The starting design was a 93-residue helical minibinder that lay with its second and third helices against a largely helical target, Stress-induced protein.

Target sequence: MSDFDQLVKEQMQLMDQLLNVQGELDLCLETEKQLLQDEKKAEWTKLHDQIKEKREELQKVQTLFTKQTEEVINSYKQMEKSSTVM

Starting design: SELEEVEELIEEAIALVEEAIAIIKSPDYDEEENLLLALEIAAEAYKIFTKAIKIMQKNNLEETKRVSKLIRQFLKQLKRFFEKYLKKKKKNQ

The predicted pose of the binder on its target:
Amino acid sequence: MSDFDQLVKEQMQLMDQLLNVQGELDLCLETEKQLLQDEKKAEWTKLHDQIKEKREELQKVQTLFTKQTEEVINSYKQMEKSSTVM
Amino acid sequence: SELEEVEELIEEAIALVEEAIAIIKSPDYDEEENLLLALEIAAEAYKIFTKAIKIMQKNNLEETKRVSKLIRQFLKQLKRFFEKYLKKKKKNQ
């Protein structure tokens, strides 16, 4: 398996992680809306902290995804160049 | 606005990934030629998506429901593309 193929597999794992974090955040935001509507302030405060943590996690995963994307593109370019070096 | 620009970029990236999927499935070209062309198009989709994410991060934009949906759609299609790519690479080994 080429280095490019391995980077693609790693990128797919980051895609799954990103999808999971986005789904968890969406669920938290829907729950937050319900708690505000029901005036459950103590429960809202705890959920608000969880939402903040999920947004921070989302940002970290997006940064890793962007960084890995550059590596995938660079690995592809190196594959093209190796056919002409010889 | 920045959010509208992000939405348009992700929509463009999705369209490119869908094109890459169609090319990798096409019987009209040599299989290796289709694979390389599809990879070039997917790489362009990657760059466009990355640009959208960088705009959001640079401007401290939070994902709206619309943007989150577009990101998920892009990721699902890109994963589908790479699954087909890896499957074809296995066949050629």

Binder helix 3 ran along target V8, M12, M15 and L19, with salt bridges to target D16, D26, E30 and R55. Helix 2 covered target F65, T69, V72, I73 and Y76. All structures and outcomes here were computed, not measured. Each variant was built on and compared with the reference, the best design so far, initially the starting design.

## Variant 1: I71V/R72N/L86R

In binder helix 3, I71 touched target Q22, R72 met target L19 and D26, and L86 covered target D5, V8 and K9. The predicted binding outcome was a large loss. No reliable pose emerged, but removing the salt bridge to D26 and placing arginine near K9 may both have hurt.

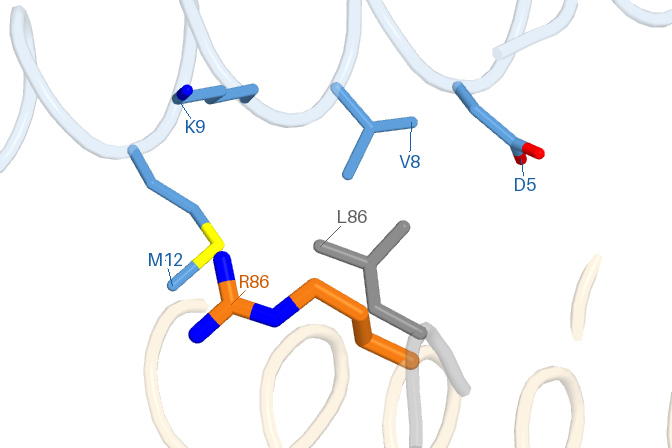
L86R, with the old side chain gray, the new one orange, and target D5, V8, K9 and M12 blue. Only one of the repeated predictions is pictured each time, with dashes for its possible hydrogen bonds; only those that persist from model to model count as bonds in the text.

## Variant 2: E62P/E63R/E83Y

On helix 3, E62 paired with target R55, E63 hydrogen-bonded to target Q22 and Q62, and E83 touched target M12. The mutations were predicted to destabilize the complex. The pose was uncertain, although proline could not have kept the salt bridge.

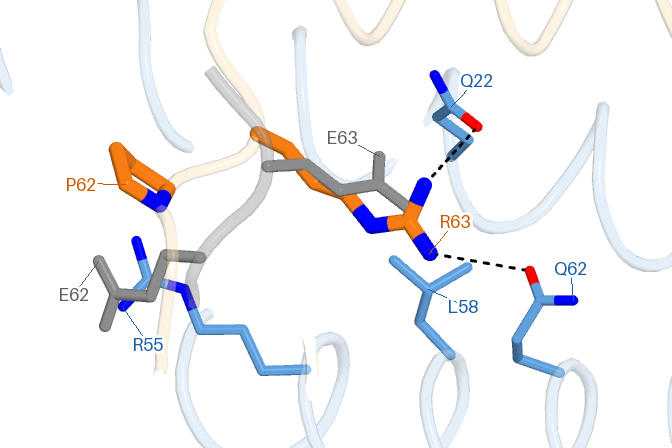
E63R/E62P with target Q22, R55, L58 and Q62.

## Variant 3: I53M/E62P/E63F/L75I

Alongside the same E62 and E63, this changed helix 2's I53, against target Q62, and helix 3's L75, nestled among target M15, L18, L19 and F65. Binding-wise, the variant was modelled as severely impaired. It had no dependable placement; lost polar contacts or a poorly fitting β-branched isoleucine could have contributed.

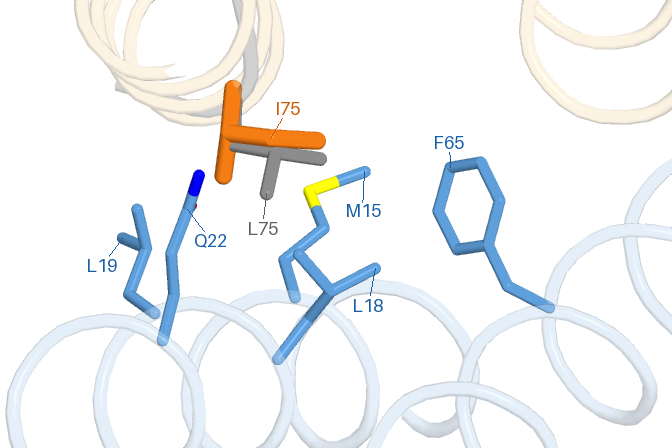
L75I among target M15, L18, L19 and F65.

## Variant 4: K25E/E32K/I53T

Binder K25 (helix 1) and E32 (helix 2) had no lasting target contact, while I53 touched target Q62. The predicted result against the reference was a wash, and the mutations were dropped. Binder K32 grazed target S83 and T53 let go of target Q62, suggesting that this contact mattered little.

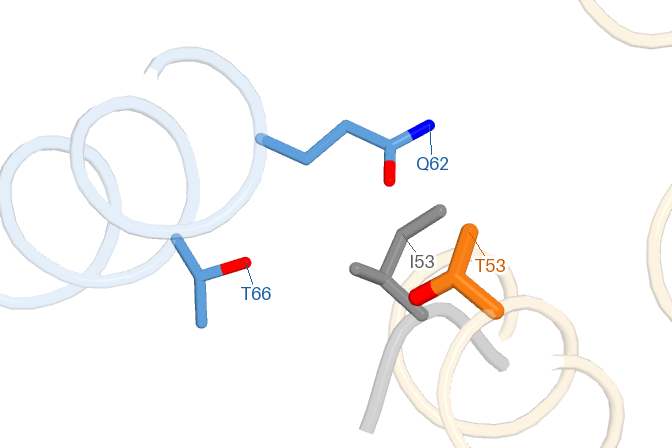
I53T near target Q62 and T66.

## Variant 5: E62Q/R72Y/L78S/K89A

Along helix 3, E62 and R72 formed salt bridges to target R55 and D26, L78 touched target M15, and K89 brushed target D5. The set destabilized the modelled complex. Binder Y72 and S78 still reached target L19 and M15, but both bridges were gone, a plausible cause.

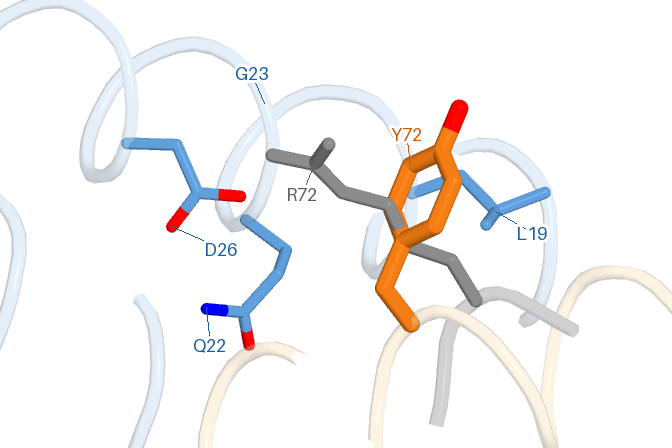
R72Y with target L19, Q22 and D26.

## Variant 6: L75M/K79A/Y85E

Binder L75 occupied the patch around target M15, K79 met target M12 and D16, and Y85 lay on target F4 while hydrogen-bonding to D5. Predicted binding was greatly impaired. No pose could be trusted, but alanine could not pair with D16, and glutamate may have repelled D5.

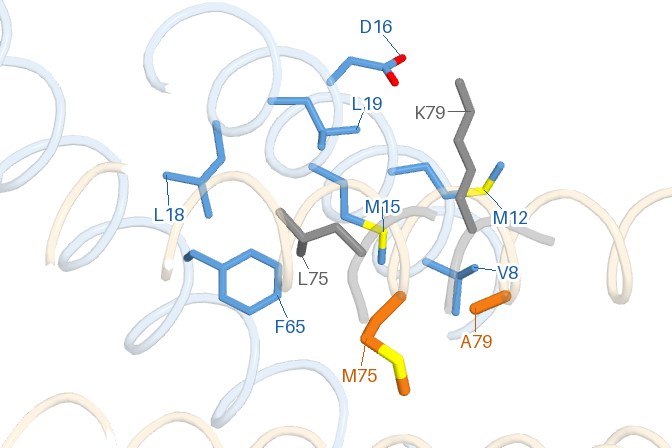
L75M/K79A laid onto the reference pose, with target M12, M15, D16 and L19.

## Variant 7: I71V/R72L/L75A/E83L

These helix 3 residues had touched, in order, target Q22, L19 and D26, the M15 patch, and M12. The computed outcome was a large loss of binding. Placement was unresolved; alanine probably left the patch underfilled, and leucine offered D26 no charge.

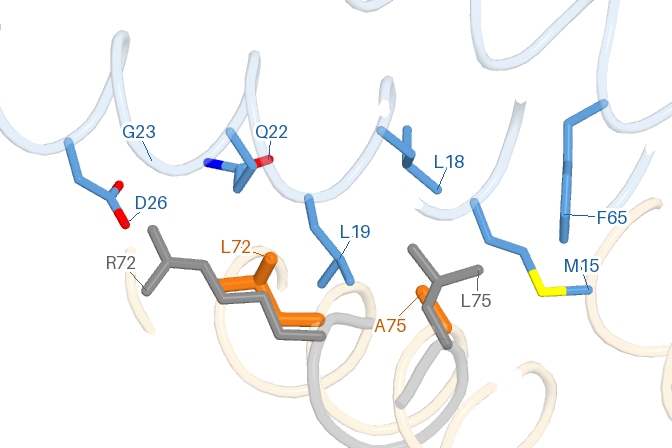
L75A/R72L with target M15, L18, L19 and D26.

## Variant 8: N34A/E40M/N60K/E83R

Binder N34 (helix 2) and N60 (loop) had no regular partners, E40 (helix 2) sat near the like-charged target E80, and E83 touched target M12. The mutations were predicted to stabilize the complex greatly, and all four entered the reference.

The pose shifted. Binder M40 rested on target I73, R83 stayed on target M12, L35 gained target V8, and L36 gained target V72 and I73, while L39 left target F4 and Y76. Trading repulsion for hydrophobic contact at position 40 probably helped, though no mutation was tested alone.

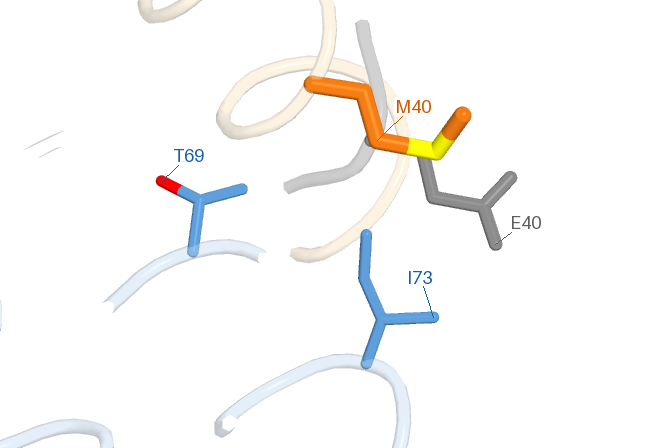
E40M with target T69 and I73, the old binder laid onto the new pose.

## Variant 9: L35M/S68L/K79R

In the new reference, binder L35 touched target V8, S68 hydrogen-bonded to target Q22 and D26, and K79 lay across target M12 and M15 to pair with D16. Modelled binding was badly impaired. Binder M35 added target F4, L68 replaced hydrogen bonds with packing, and R79 kept the bridge but traded target M12 for L19. Covering polar groups with leucine may have outweighed the added contacts.

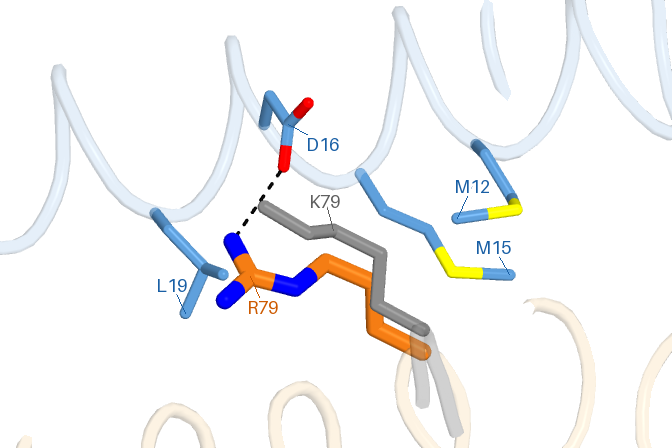
K79R with target M12, M15, D16 and L19.

## Variant 10: K54S/M56Y/L86H

On helix 2, K54 skimmed target Q59 and M56 skimmed target L29 and R55; binder L86 covered target D5, V8 and K9. The prediction was a large loss against the reference. There was no clear pose, but polar histidine may have suited V8 less than leucine did.

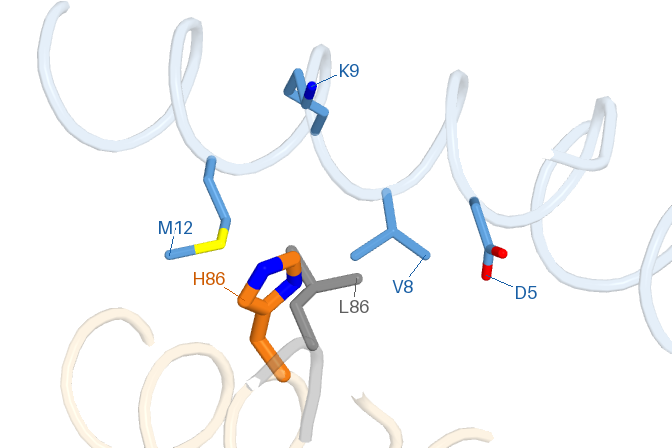
L86H beside target D5, V8 and K9.

## Variant 11: A43K/Y46I/K84V

Helix 2's A43 faced target F65 and T69, Y46 touched target L18, and helix 3's K84 had no stable partner. The changes strongly destabilized the predicted complex. The geometry remained unsettled, though lysine plausibly crowded a space that fitted alanine.

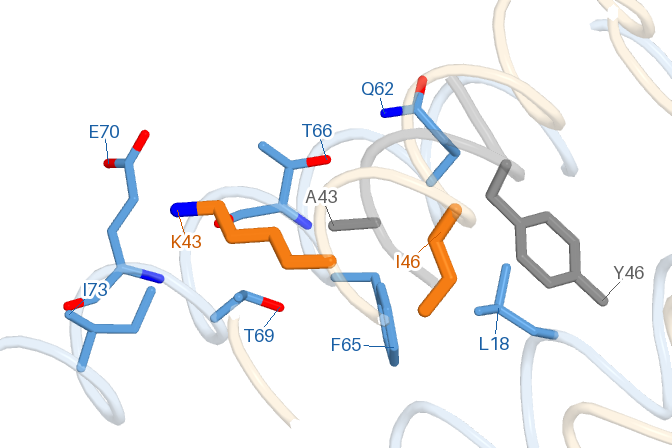
A43K/Y46I laid onto the reference pose, with target L18, Q62, F65 and T69.

## Variant 12: F49L/Y85E/L86I

Binder F49, on helix 2, touched target Q22, while Y85 and L86 together covered target F4, D5, V8 and K9. Binding was expected to be much impaired. No convincing pose was found; as in variant 6, Y85E may have brought an acid too near target D5.

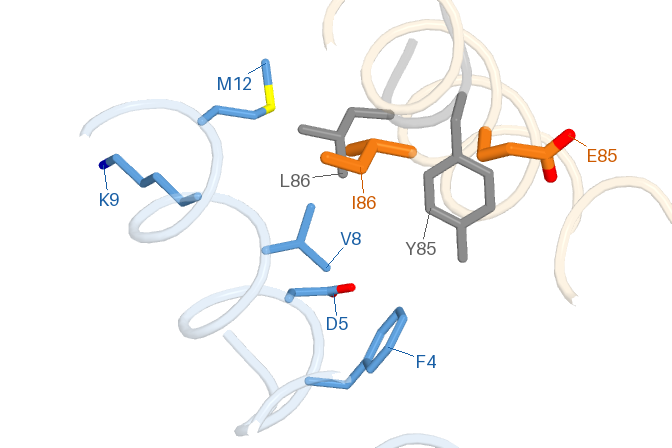
L86I/Y85E with target F4, D5, V8 and K9.

## Variant 13: A42R/S68E/L75R

Binder A42 touched target F65, S68 hydrogen-bonded to target Q22 and D26, and L75 sat on target M15, L18 and L19. The computed binding outcome was a heavy loss. The pose was unreliable, but arginines in hydrophobic sites and glutamate beside D26 were all likely liabilities.

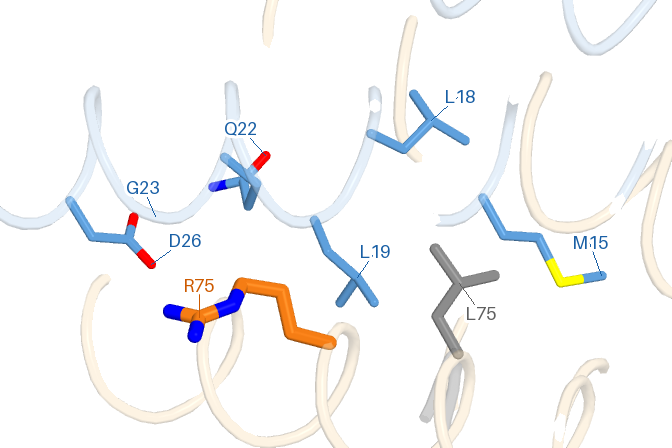
L75R laid onto the reference pose, with target M15, L18 and L19.

## Variant 14: L39N/K47Y/T50M/Y85L

Binder L39 lay among target Q11, F65, T69 and V72; K47 and T50 touched target Q62 and Q59, respectively, and Y85 held target F4 and D5. The set was predicted to destabilize the complex sharply. New contacts could not be assigned, but asparagine presumably weakened hydrophobic packing, and leucine lacked a hydroxyl for D5.

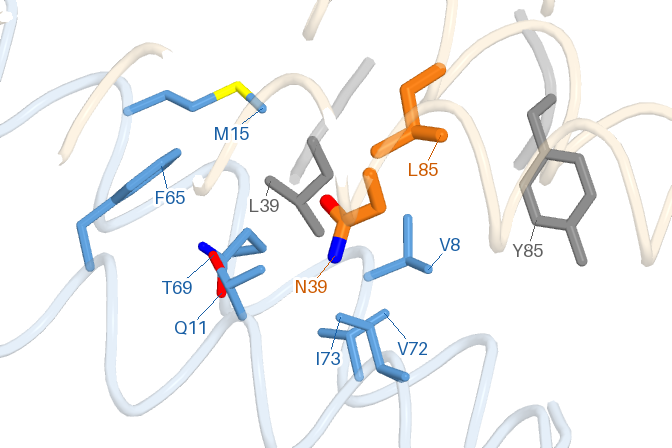
L39N/Y85L laid onto the reference pose, with target V8, Q11, F65, T69 and V72.

## Variant 15: L39I/M40S/L61P/K79R

Binder L39 occupied that same site, M40 touched target I73, loop residue L61 touched target L29, and K79 spanned target M12, M15 and D16. Computed binding was severely impaired. Binder I39 lost target F65, S40 only grazed target T69 and I73, P61 disengaged, and R79 left both target methionines while keeping its bridge. Thinner hydrophobic coverage was the likely cost.

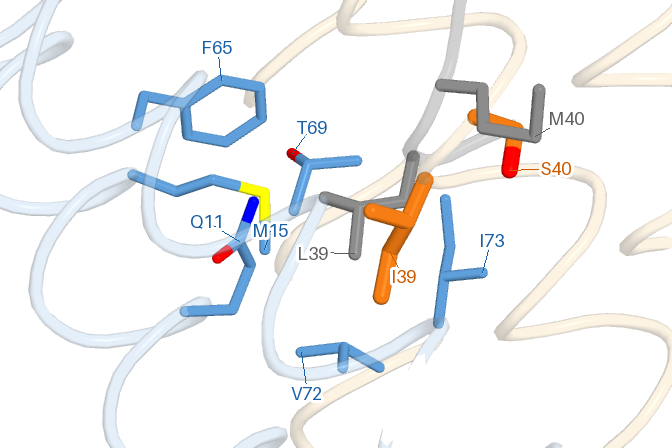
L39I/M40S with target Q11, F65, T69, V72 and I73.

## Variant 16: I53V/E62D/L86W

Binder I53 now touched target L25 and R55, E62 paired with target K33, and L86 covered target D5, V8 and K9. The predicted outcome was a large loss. With no firm pose, the cause was unclear: tryptophan may have been too bulky, or the other replacements too short.

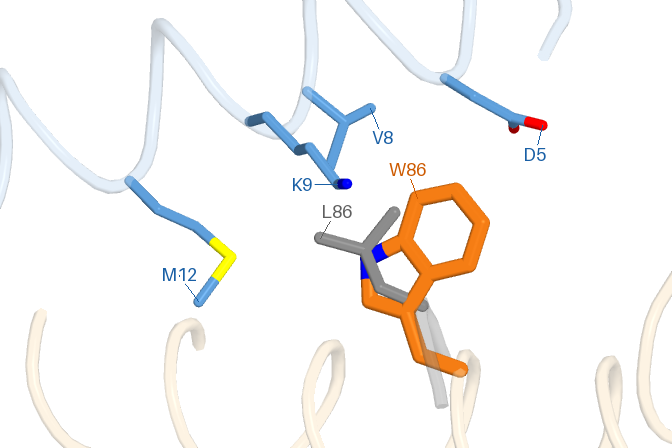
L86W beside target D5, V8, K9 and M12.

## Variant 17: E32R/L39M/E62R

Binder E32 rested on target Y76, L39 sat by target F65 and V72, and E62 paired with target K33. The mutations greatly destabilized the modelled complex. The binder shifted, putting M39 on target F4 and Y76, as L39 had been at the start, and R62 against the like-charged target R55. That repulsion probably contributed, as did binder L35 and L36 leaving target V8, V72 and I73.

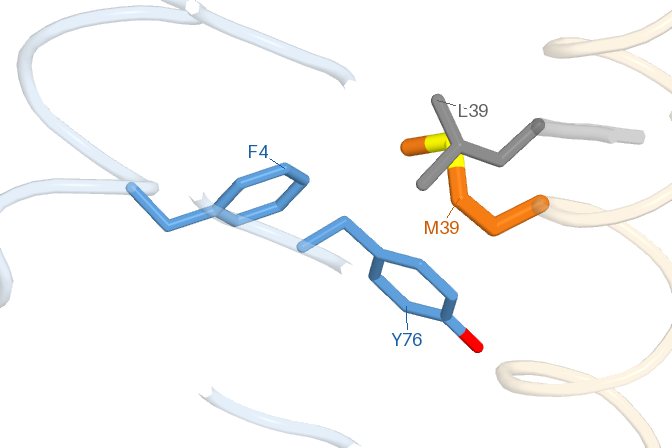
L39M with target F4 and Y76, the old binder laid onto the new pose.

## Variant 18: I23V/E33K/A42G

Binder I23 (helix 1) and E33 (helix 2) made no persistent contact, and A42 touched target F65. Predicted binding was improved, and all three mutations were kept. Binder K33 lay on target Y76, E32 gained target F4, and Y46 hydrogen-bonded to target Q62. Binder V23 and G42 were unengaged, and helix 2 gave up some contact with target F65 and T69. The new contacts may have outweighed those losses, but no single mutation could be credited.

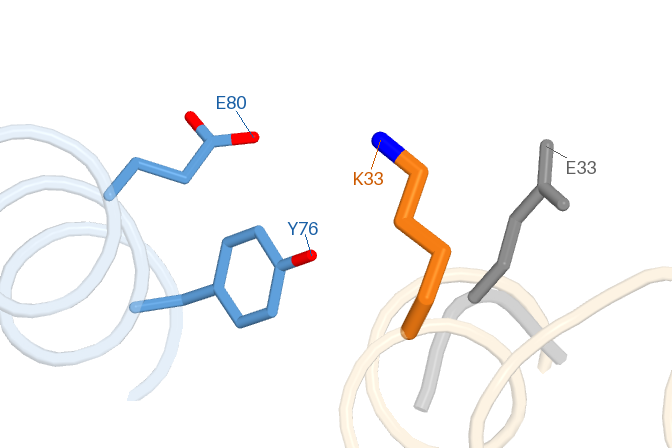
E33K with target Y76 and E80.

## What the predictions favored

The best design was variant 18, carrying I23V/E33K/N34A/E40M/A42G/N60K/E83R. It had a confidently modelled interface and was predicted to bind far better than the start.

Final design: SELEEVEELIEEAIALVEEAIAVIKSPDYDEEKALLLALMIGAEAYKIFTKAIKIMQKNKLEETKRVSKLIRQFLKQLKRFFRKYLKKKKKNQ

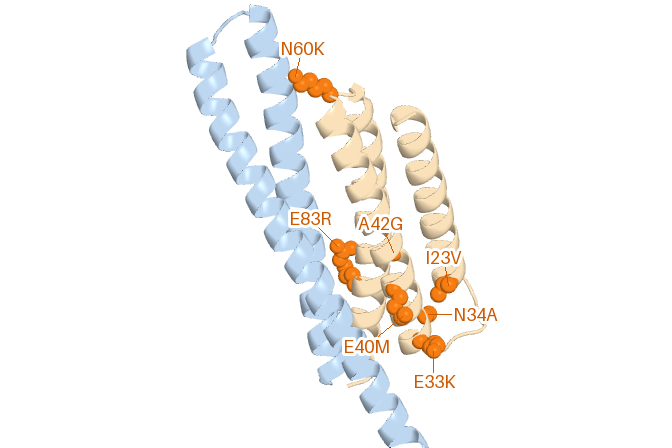
The final complex, with the target pale blue, the binder pale orange and side chains that differ from the start as orange spheres.

On binder helix 3, the predictions favored hydrophobic L75, L78, F82 and L86 along the target strip from V8 to L19, and tyrosine at 85 to serve both target F4 and D5. Small, polar S68 hydrogen-bonded to target Q22 and D26. Basic K65, R72 and K79 matched target E30, D26 and D16, and acidic E62 matched target K33.

On helix 2, they favored hydrophobic L35, L36, L39 and M40 against target V8, V72 and I73, long side chains at 32 and 33 over target Y76, and tyrosine at 46 for target L18 and Q62.

Because mutations always came in groups, the cautions remained inferences. The predictions argued against replacing binder L39, L75, Y85 or L86, even with similar residues, and against breaking salt bridges, putting charges into hydrophobic sites or bringing like charges together.